The target is a Toprim domain-containing protein from Candidatus Woesearchaeota, and the site is a largely helical patch of its surface. The binder is a nanobody, numbered sequentially along its chain and not by an antibody scheme. All structures here are computed, so every effect on binding is a prediction and none is a measurement.

Target sequence: MSKELEELEDWVSKLRDSEKLIIVEGKKDKIALEKLGIRNIRTLKNPLYKEVEEIAALCKEVVILTDLDKEGKQLYGKIKKDLAKNGVKVDNRFREFLFKNTKLRQIEGICTYLNKI

Starting nanobody: QVQLQESGGGLVQAGGSLRLSCAASGNNFIMALMGWYRQAPGKERELVASITSGGTTLYADSVKGRFTISRDNAKNTVYLQMNSLKPEDTAVYYCAASRFGPPRLYWGDRLVYFYWGQGTQVTVSS

Modelled complex:
Amino acid sequence: MSKELEELEDWVSKLRDSEKLIIVEGKKDKIALEKLGIRNIRTLKNPLYKEVEEIAALCKEVVILTDLDKEGKQLYGKIKKDLAKNGVKVDNRFREFLFKNTKLRQIEGICTYLNKI
Amino acid sequence: QVQLQESGGGLVQAGGSLRLSCAASGNNFIMALMGWYRQAPGKERELVASITSGGTTLYADSVKGRFTISRDNAKNTVYLQMNSLKPEDTAVYYCAASRFGPPRLYWGDRLVYFYWGQGTQVTVSS
Repeated sequence: MSKELEELEDWVSKLRDSEKLIIVEGKKDKIALEKLGIRNIRTLKNPLYKEVEEIAALCKEVVILTDLDKEGKQLYGKIKKDLAKNGVKVDNRFREFLFKNTKLRQIEGICTYLNKI
Repeated sequence: QVQLQESGGGLVQAGGSLRLSCAASGNNFIMALMGWYRQAPGKERELVASITSGGTTLYADSVKGRFTISRDNAKNTVYLQMNSLKPEDTAVYYCAASRFGPPRLYWGDRLVYFYWGQGTQVTVSS
């Protein structure tokens, strides 16, 4: 069993146990994380300014797990900035872990990824 | 290293019974979900039964009333009591487990099970 597998499983456990609100791009991402027992997942909805206002009314800290490709990084930056303007802190450690320690780039693929490493 | 080891397979006549066991070792955590899959030649693996650490179960329709899944958390072991066996139950039976607690809706999705045993053959003769 690889060190990567152990670290990613620990990451899953820490994310689940954090009970923080988790922002994902779409339903497939939400389903993939739910299969790992993770709760409190919200899909992004348009228009984005309204979604940010709704999130800010719910909590003061979130995790953002948009995809780790070019488009997902751009979306992350925009949402993070808008949430900060509305007093919501982004815990970026979970996203940064995936970027630095895995080859996973599409959140919806995490269960398949875990089964292959 | 986490390992799942099955035992209890074999040859039995139709109408007979077998009890499978699967012990997990090498983990410092309780498996939130454990279960049994089976695979007949030329077919895909299919869920037979699952059980949570809290004792909640799910059975495939084809085995309801004939098979009983149970577990002993202190021994890290899951069991499958198979009664009224039929030739169509012939397959390799695999122990499967998830460290994580997926919702019941997903217990039939093999991708939520991240640990697998090597399998034990069950052959039911007519």

The site combines the target's acidic E9, D10 and E34, its basic K35 and its polar N115 with nonpolar surface from V12, I31, L36, C111 and L114. The starting nanobody meets it through CDR3. Binder R99 forms salt bridges with target E9 and D10, binder D109 pairs with target K35, and aromatic and aliphatic side chains supply the packing. Each variant is built on the incumbent, the best design so far, and compared with it. All substitutions are in the binder.

The first variant is Y113->G + F114->W, in CDR3. Y113 only grazes target N115, whereas F114 rests against target L36, C111, L114 and N115. The pair is expected to lower affinity for the target sharply. No reliable bound structure emerges, and the starting design stays. The larger indole may fit poorly, or glycine may make the loop too flexible, but the two effects cannot be separated.

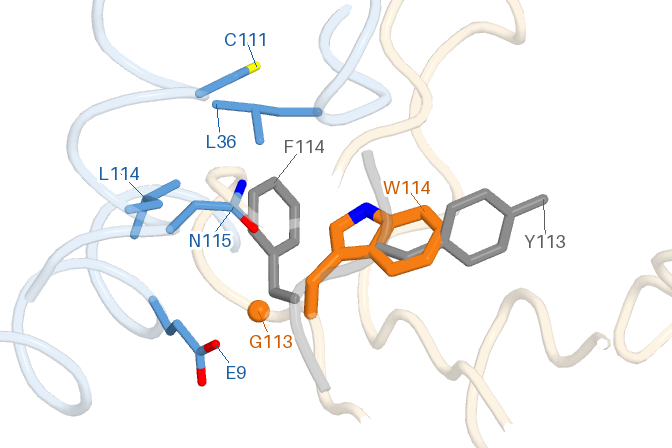
Y113->G + F114->W is laid onto the incumbent's pose near target E9, L36, C111, L114 and N115, with old side chains gray, new ones orange and target residues blue. Here and below, any dashes link polar atoms that lie close in one sampled model; the discussion ignores those that don't recur across predictions.

L111->Q + V112->D alters the preceding positions in the loop. Binder L111 lies against target N115 and shares a backbone hydrogen bond with it, while V112 touches target K35. Here the substitutions greatly lower predicted binding, and the complex cannot be modeled with confidence. Aspartate near a lysine might seem attractive, but lysine also has a hydrocarbon stem, and these polar replacements may sacrifice useful nonpolar contact.

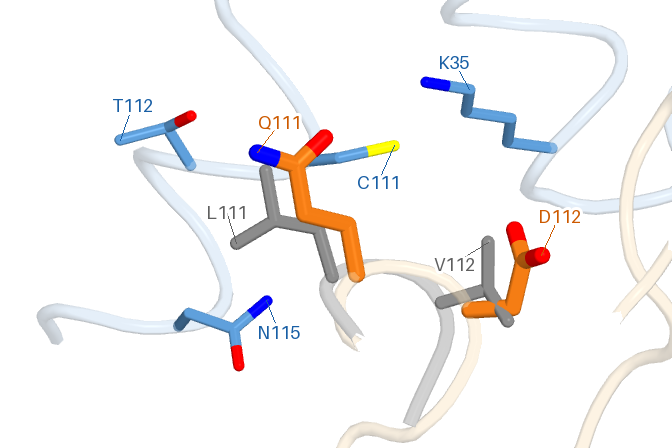
L111->Q + V112->D is overlaid on the incumbent's pose beside target K35, C111, T112 and N115.

I30->T puts a hydroxyl group at a CDR1 position with no lasting target contact. Grafting it onto the incumbent severely loosens the modeled grip. The variant has no well-defined binding pose, a result that the contacts do not explain.

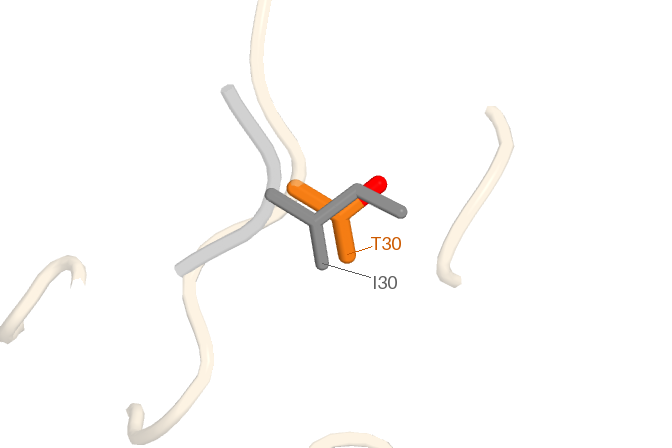
I30->T is placed on the incumbent's pose, with no target residue near enough to draw.

V112->A trims the CDR3 valine that leans on target K35. Introduce it and the result is a steep decline in predicted binding, with no dependable pose. Since this is the only change, valine's branched side chain appears to matter, perhaps by covering the lysine stem or by holding the local backbone extended.

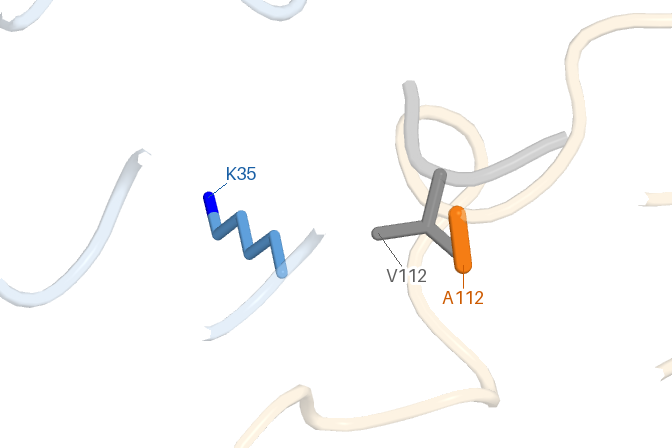
V112->A is shown on the incumbent's pose next to target K35.

W107->L replaces a bulky CDR3 aromatic that makes no persistent contact with the target. Swap in leucine and the nanobody ends up a stronger predicted binder, becoming the new incumbent. Leucine does not engage the target either, and the hydrogen bond from binder Y106 to target E34 disappears. The contacts thus do not account for the gain, although a smaller residue might let the loop settle more easily.

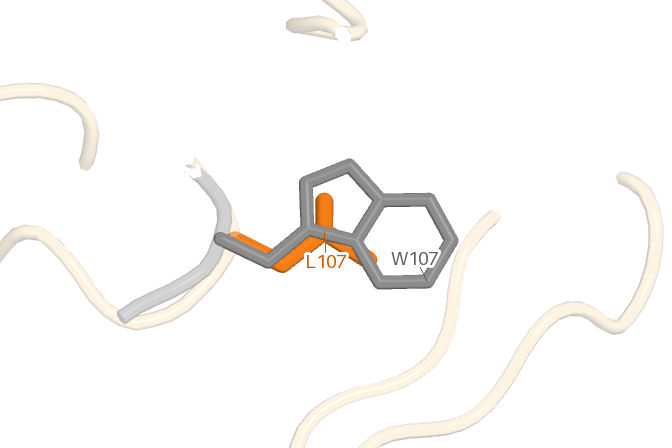
W107->L is seen close up, with no target residue within drawing range.

With L107 in place, the next variant is L111->Y + Y115->L. Binder L111 has its backbone hydrogen bond to target N115, while Y115, also in CDR3, lies against target M1 and E9 and hydrogen-bonds to the glutamate. These substitutions are expected to reduce affinity substantially. Y111 keeps the backbone bond and adds packing against target N115, but L115 loses steady contact altogether. Removing the ring and hydroxyl at 115 is the likelier cause, though it is not tested alone.

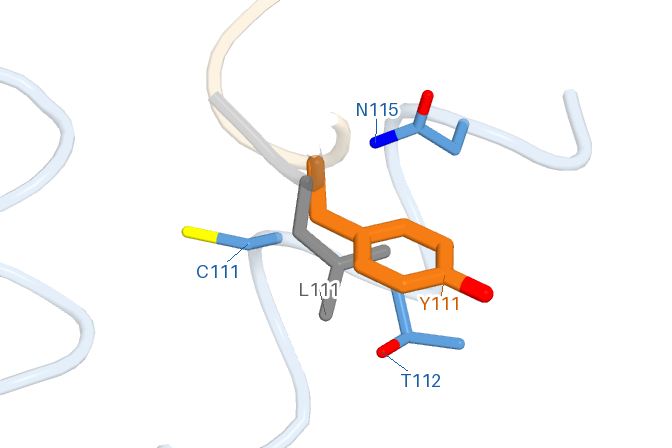
L111->Y is shown with target C111, T112 and N115.

A32->G + G54->D changes CDR1 and CDR2, respectively, at positions that do not regularly touch the target. Here the pair raises computed binding, and both substitutions join L107 in the incumbent. Neither new residue makes a steady contact, but binder Y106 gains packing against target E34 and recovers its hydrogen bond to it. An indirect adjustment of CDR3 is plausible, and neither substitution can be credited individually.

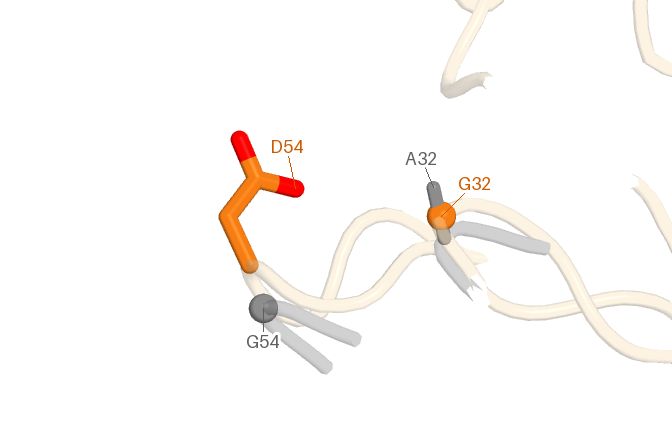
A32->G + G54->D is shown with no target residue close enough to appear.

F100->L removes the CDR3 ring that sits against target E9, V12 and L36. Grafted onto the incumbent, it loosens the predicted grip. Leucine retains target V12 and L36 but gives up E9. Elsewhere, binder P102 leaves target K35, Y106 loses its hydrogen bond to target E34, and F114 parts from target C111. New packing of binder P103 against target E34 and of D109 against target K35 apparently falls short of compensating. The ring may help position the rest of the loop.

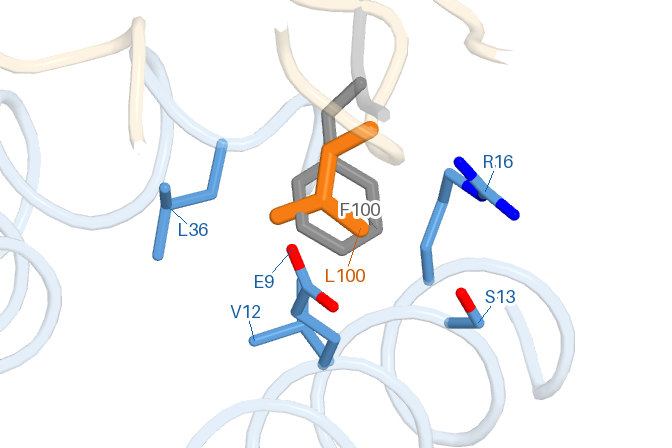
F100->L is shown among target E9, V12, S13, R16 and L36.

F100->W + V112->Q enlarges that same ring over target E9, V12 and L36 and replaces the valine beside target K35 with a longer, polar residue. Introducing both brings a large decline in predicted binding, and no trustworthy pose is found. Crowding at 100 is possible, but the earlier alanine variant suggests that losing V112 could be enough.

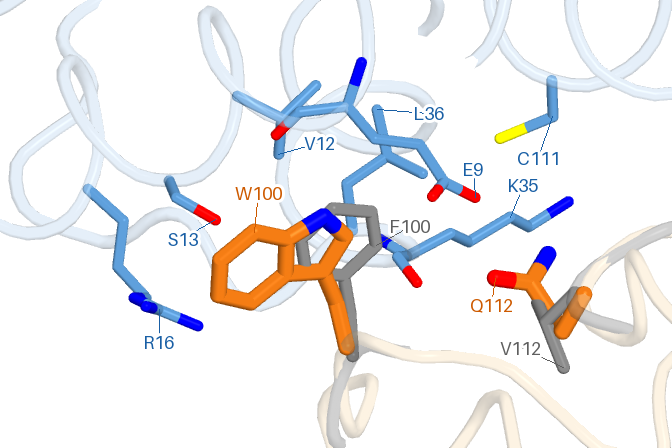
F100->W + V112->Q is overlaid on the incumbent's pose near target E9, V12, K35 and L36.

Y113->D puts a carboxylate in place of the tyrosine that just brushes target N115. Swap it in and the nanobody ends up a far weaker binder in the prediction, without a settled pose. So slight a contact hardly explains the loss. Tyrosine may support the loop itself, or aspartate may be unwelcome near the acidic target E9.

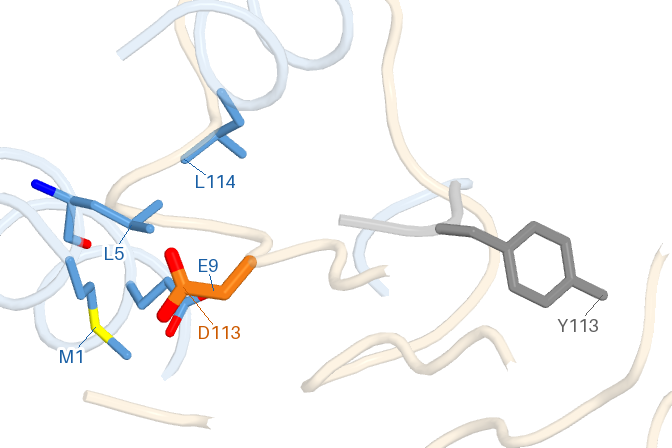
Y113->D is laid onto the incumbent's pose with target M1, L5, E9 and L114.

F29->S + F100->L combines a change at a CDR1 residue lacking steady target contact with another removal of the ring on target E9, V12 and L36. The pair is expected to leave affinity roughly intact, and the incumbent stays. This time L100 keeps the phenylalanine's partners, although the same P102, Y106 and F114 contacts are lost as with leucine alone. New hydrogen bonds involving backbone atoms link binder V2 to target E6 and binder R99 to target E6 and E9. S29 has no steady target contact, so it seems to offset leucine's cost indirectly, perhaps by shifting how the nanobody sits.

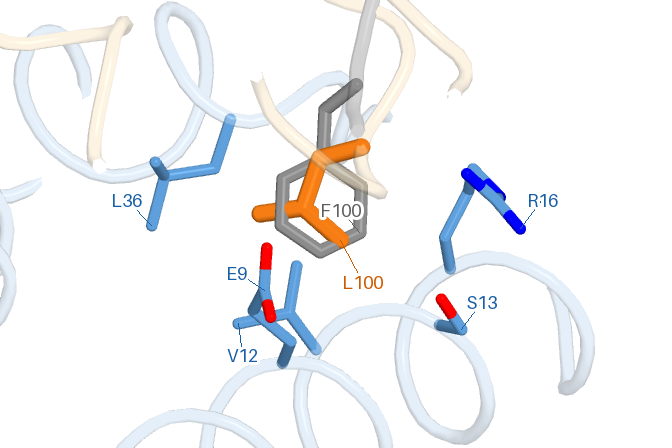
F100->L is shown facing target E9, V12, S13, R16 and L36.

I30->T now returns in a background containing G32, D54 and L107, where the isoleucine still makes no regular contact. Here it keeps predicted binding about steady and is not adopted. Threonine also stays off the target, while binder Q1 and Y115 lose their packing against target M1. The contrast with the starting design suggests that tolerance of a substitution depends on the rest of the binder.

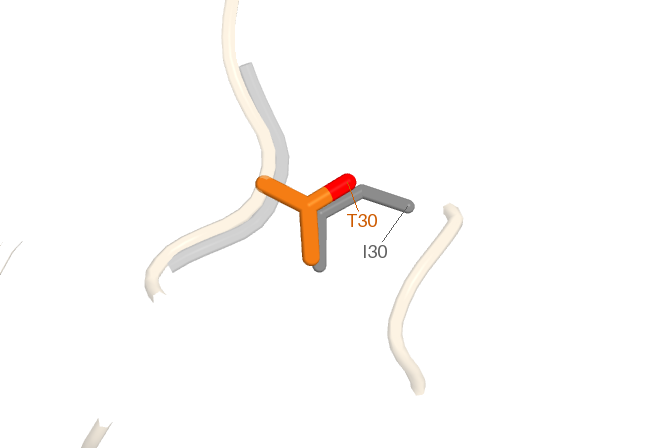
I30->T is shown close up, with the target too distant to draw.

F114->S removes the aromatic ring nestled against target L36, C111, L114 and N115. Grafting it onto the incumbent greatly weakens the modeled hold. Serine forms a hydrogen bond to target E9, but the ring's packing is gone, as is the salt bridge from binder R99 to target D10. A small polar group is probably a poor exchange for covering this largely hydrophobic patch.

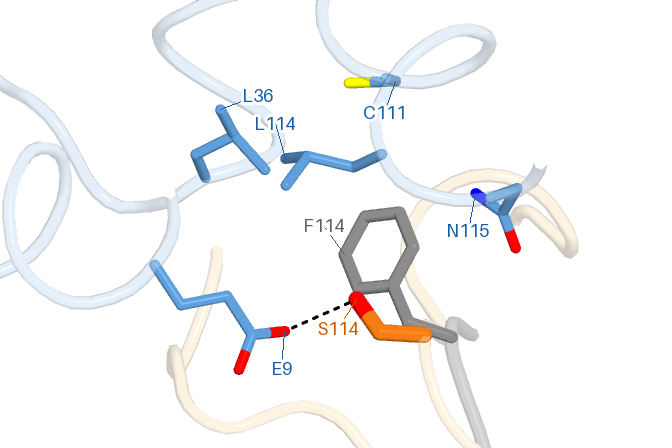
F114->S is shown with target E9, L36, C111, L114 and N115.

L111->T shortens the binder residue whose steady contact is a backbone hydrogen bond to target N115. Introduce threonine and predicted binding declines. The hydrogen bond survives, so the contacts offer no direct explanation. Leucine's nonpolar bulk or its backbone preferences may suit the bound loop better.

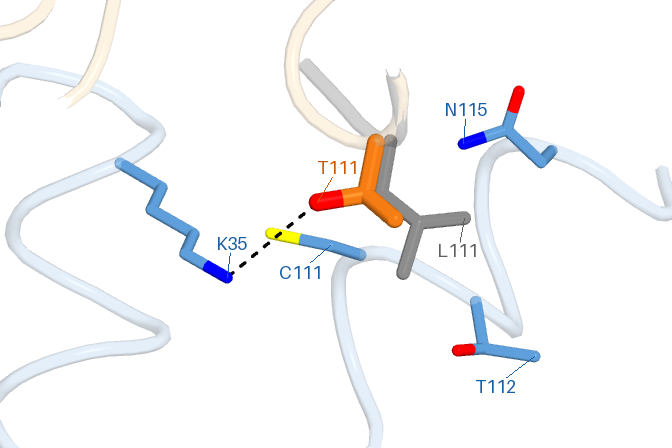
L111->T is shown beside target K35, C111, T112 and N115.

I30->T + L105->E makes a CDR1 position and a CDR3 position more polar, neither being in sustained contact with the target. With both swapped in, the nanobody is predicted to bind much like the incumbent, which is retained. The new residues form no lasting contacts, and binder Y115 slips away from target M1. Position 105 may be exposed enough to accept a charge, and the M1 contact again looks dispensable.

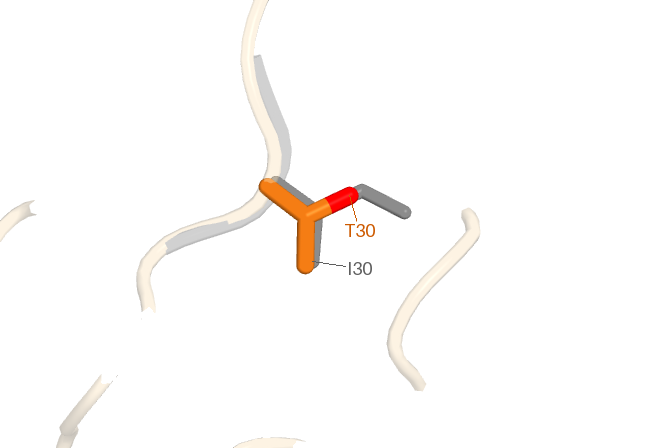
I30->T is shown with no target residue near enough to include.

L111->G removes the side chain entirely from the residue with the backbone hydrogen bond to target N115. This substitution is expected to lower affinity for the target. As with threonine, the bond remains. Both results suggest that leucine contributes something beyond that bond, possibly support for the loop's shape.

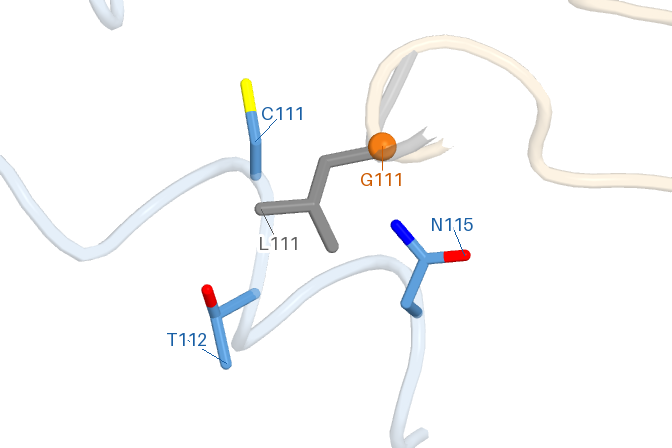
L111->G is shown near target C111, T112 and N115.

F100->Y + Y106->I changes two CDR3 aromatics. F100 covers target E9, V12 and L36, while Y106 lies across target I31, E34 and K35 and hydrogen-bonds to E34. Here the substitutions lower computed binding drastically, leaving no credible pose. Isoleucine cannot reproduce tyrosine's flat face or hydrogen bond, and an added hydroxyl at 100 may be hard to accommodate. Either could be responsible.

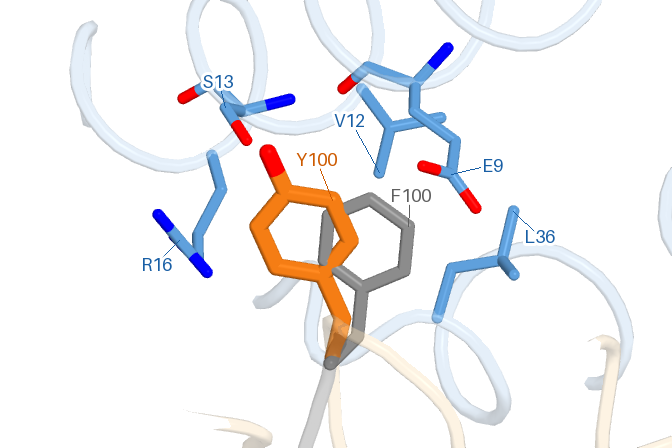
F100->Y is overlaid on the incumbent's pose among target E9, V12, S13, R16 and L36.

P102->Y replaces the CDR3 proline that touches target K35. Grafting it onto the incumbent loosens the predicted grip severely, and the bound arrangement becomes uncertain. Proline is compact and restricts the backbone, so tyrosine may both relax a needed turn and crowd the target surface.

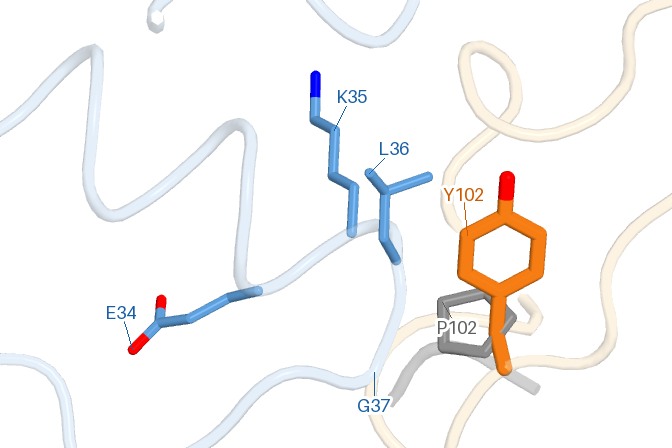
P102->Y is laid onto the incumbent's pose beside target E34, K35, L36 and G37.

The best design overall carries A32->G + G54->D + W107->L. It is predicted to bind far better than the starting nanobody and has a confidently modeled interface, although none of its substituted residues steadily touches the target.

Final nanobody: QVQLQESGGGLVQAGGSLRLSCAASGNNFIMGLMGWYRQAPGKERELVASITSDGTTLYADSVKGRFTISRDNAKNTVYLQMNSLKPEDTAVYYCAASRFGPPRLYLGDRLVYFYWGQGTQVTVSS

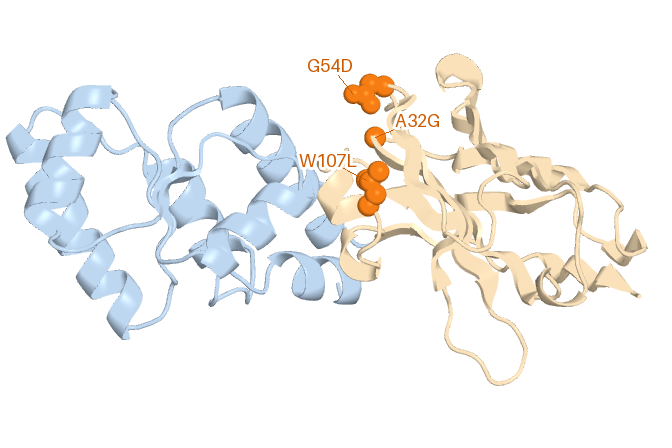
The final complex is shown with the target pale blue, the binder pale orange, and A32->G + G54->D + W107->L as orange spheres.

The predictions favor a CDR3 that lays aromatic rings on this target's nonpolar patches and places complementary charges beside them. In the binder, that means F114 against target L36, C111, L114 and N115, and F100 against target E9, V12 and L36, with leucine at 100 breaking even only alongside S29. Binder Y106 and Y115 combine packing with hydrogen bonds to target E34 and E9, respectively, though neither is tested alone. Basic R99 in the binder pairs with target D10, while acidic D109, compact P102 and branched V112 surround target K35. Binder L111 and Y113 are also favored, despite their limited side-chain contact with the target.

The changes to avoid, by the same predictions, are shrinking binder L111 or V112, trading Y113 or F114 for a small polar residue, and putting a bulky ring in place of P102. Larger aromatics at 100 and 114 find no support, although they appear only in paired substitutions. The predicted gains come from keeping the contact residues and adjusting their surroundings, with leucine at 107 and the combination of glycine at 32 and aspartate at 54.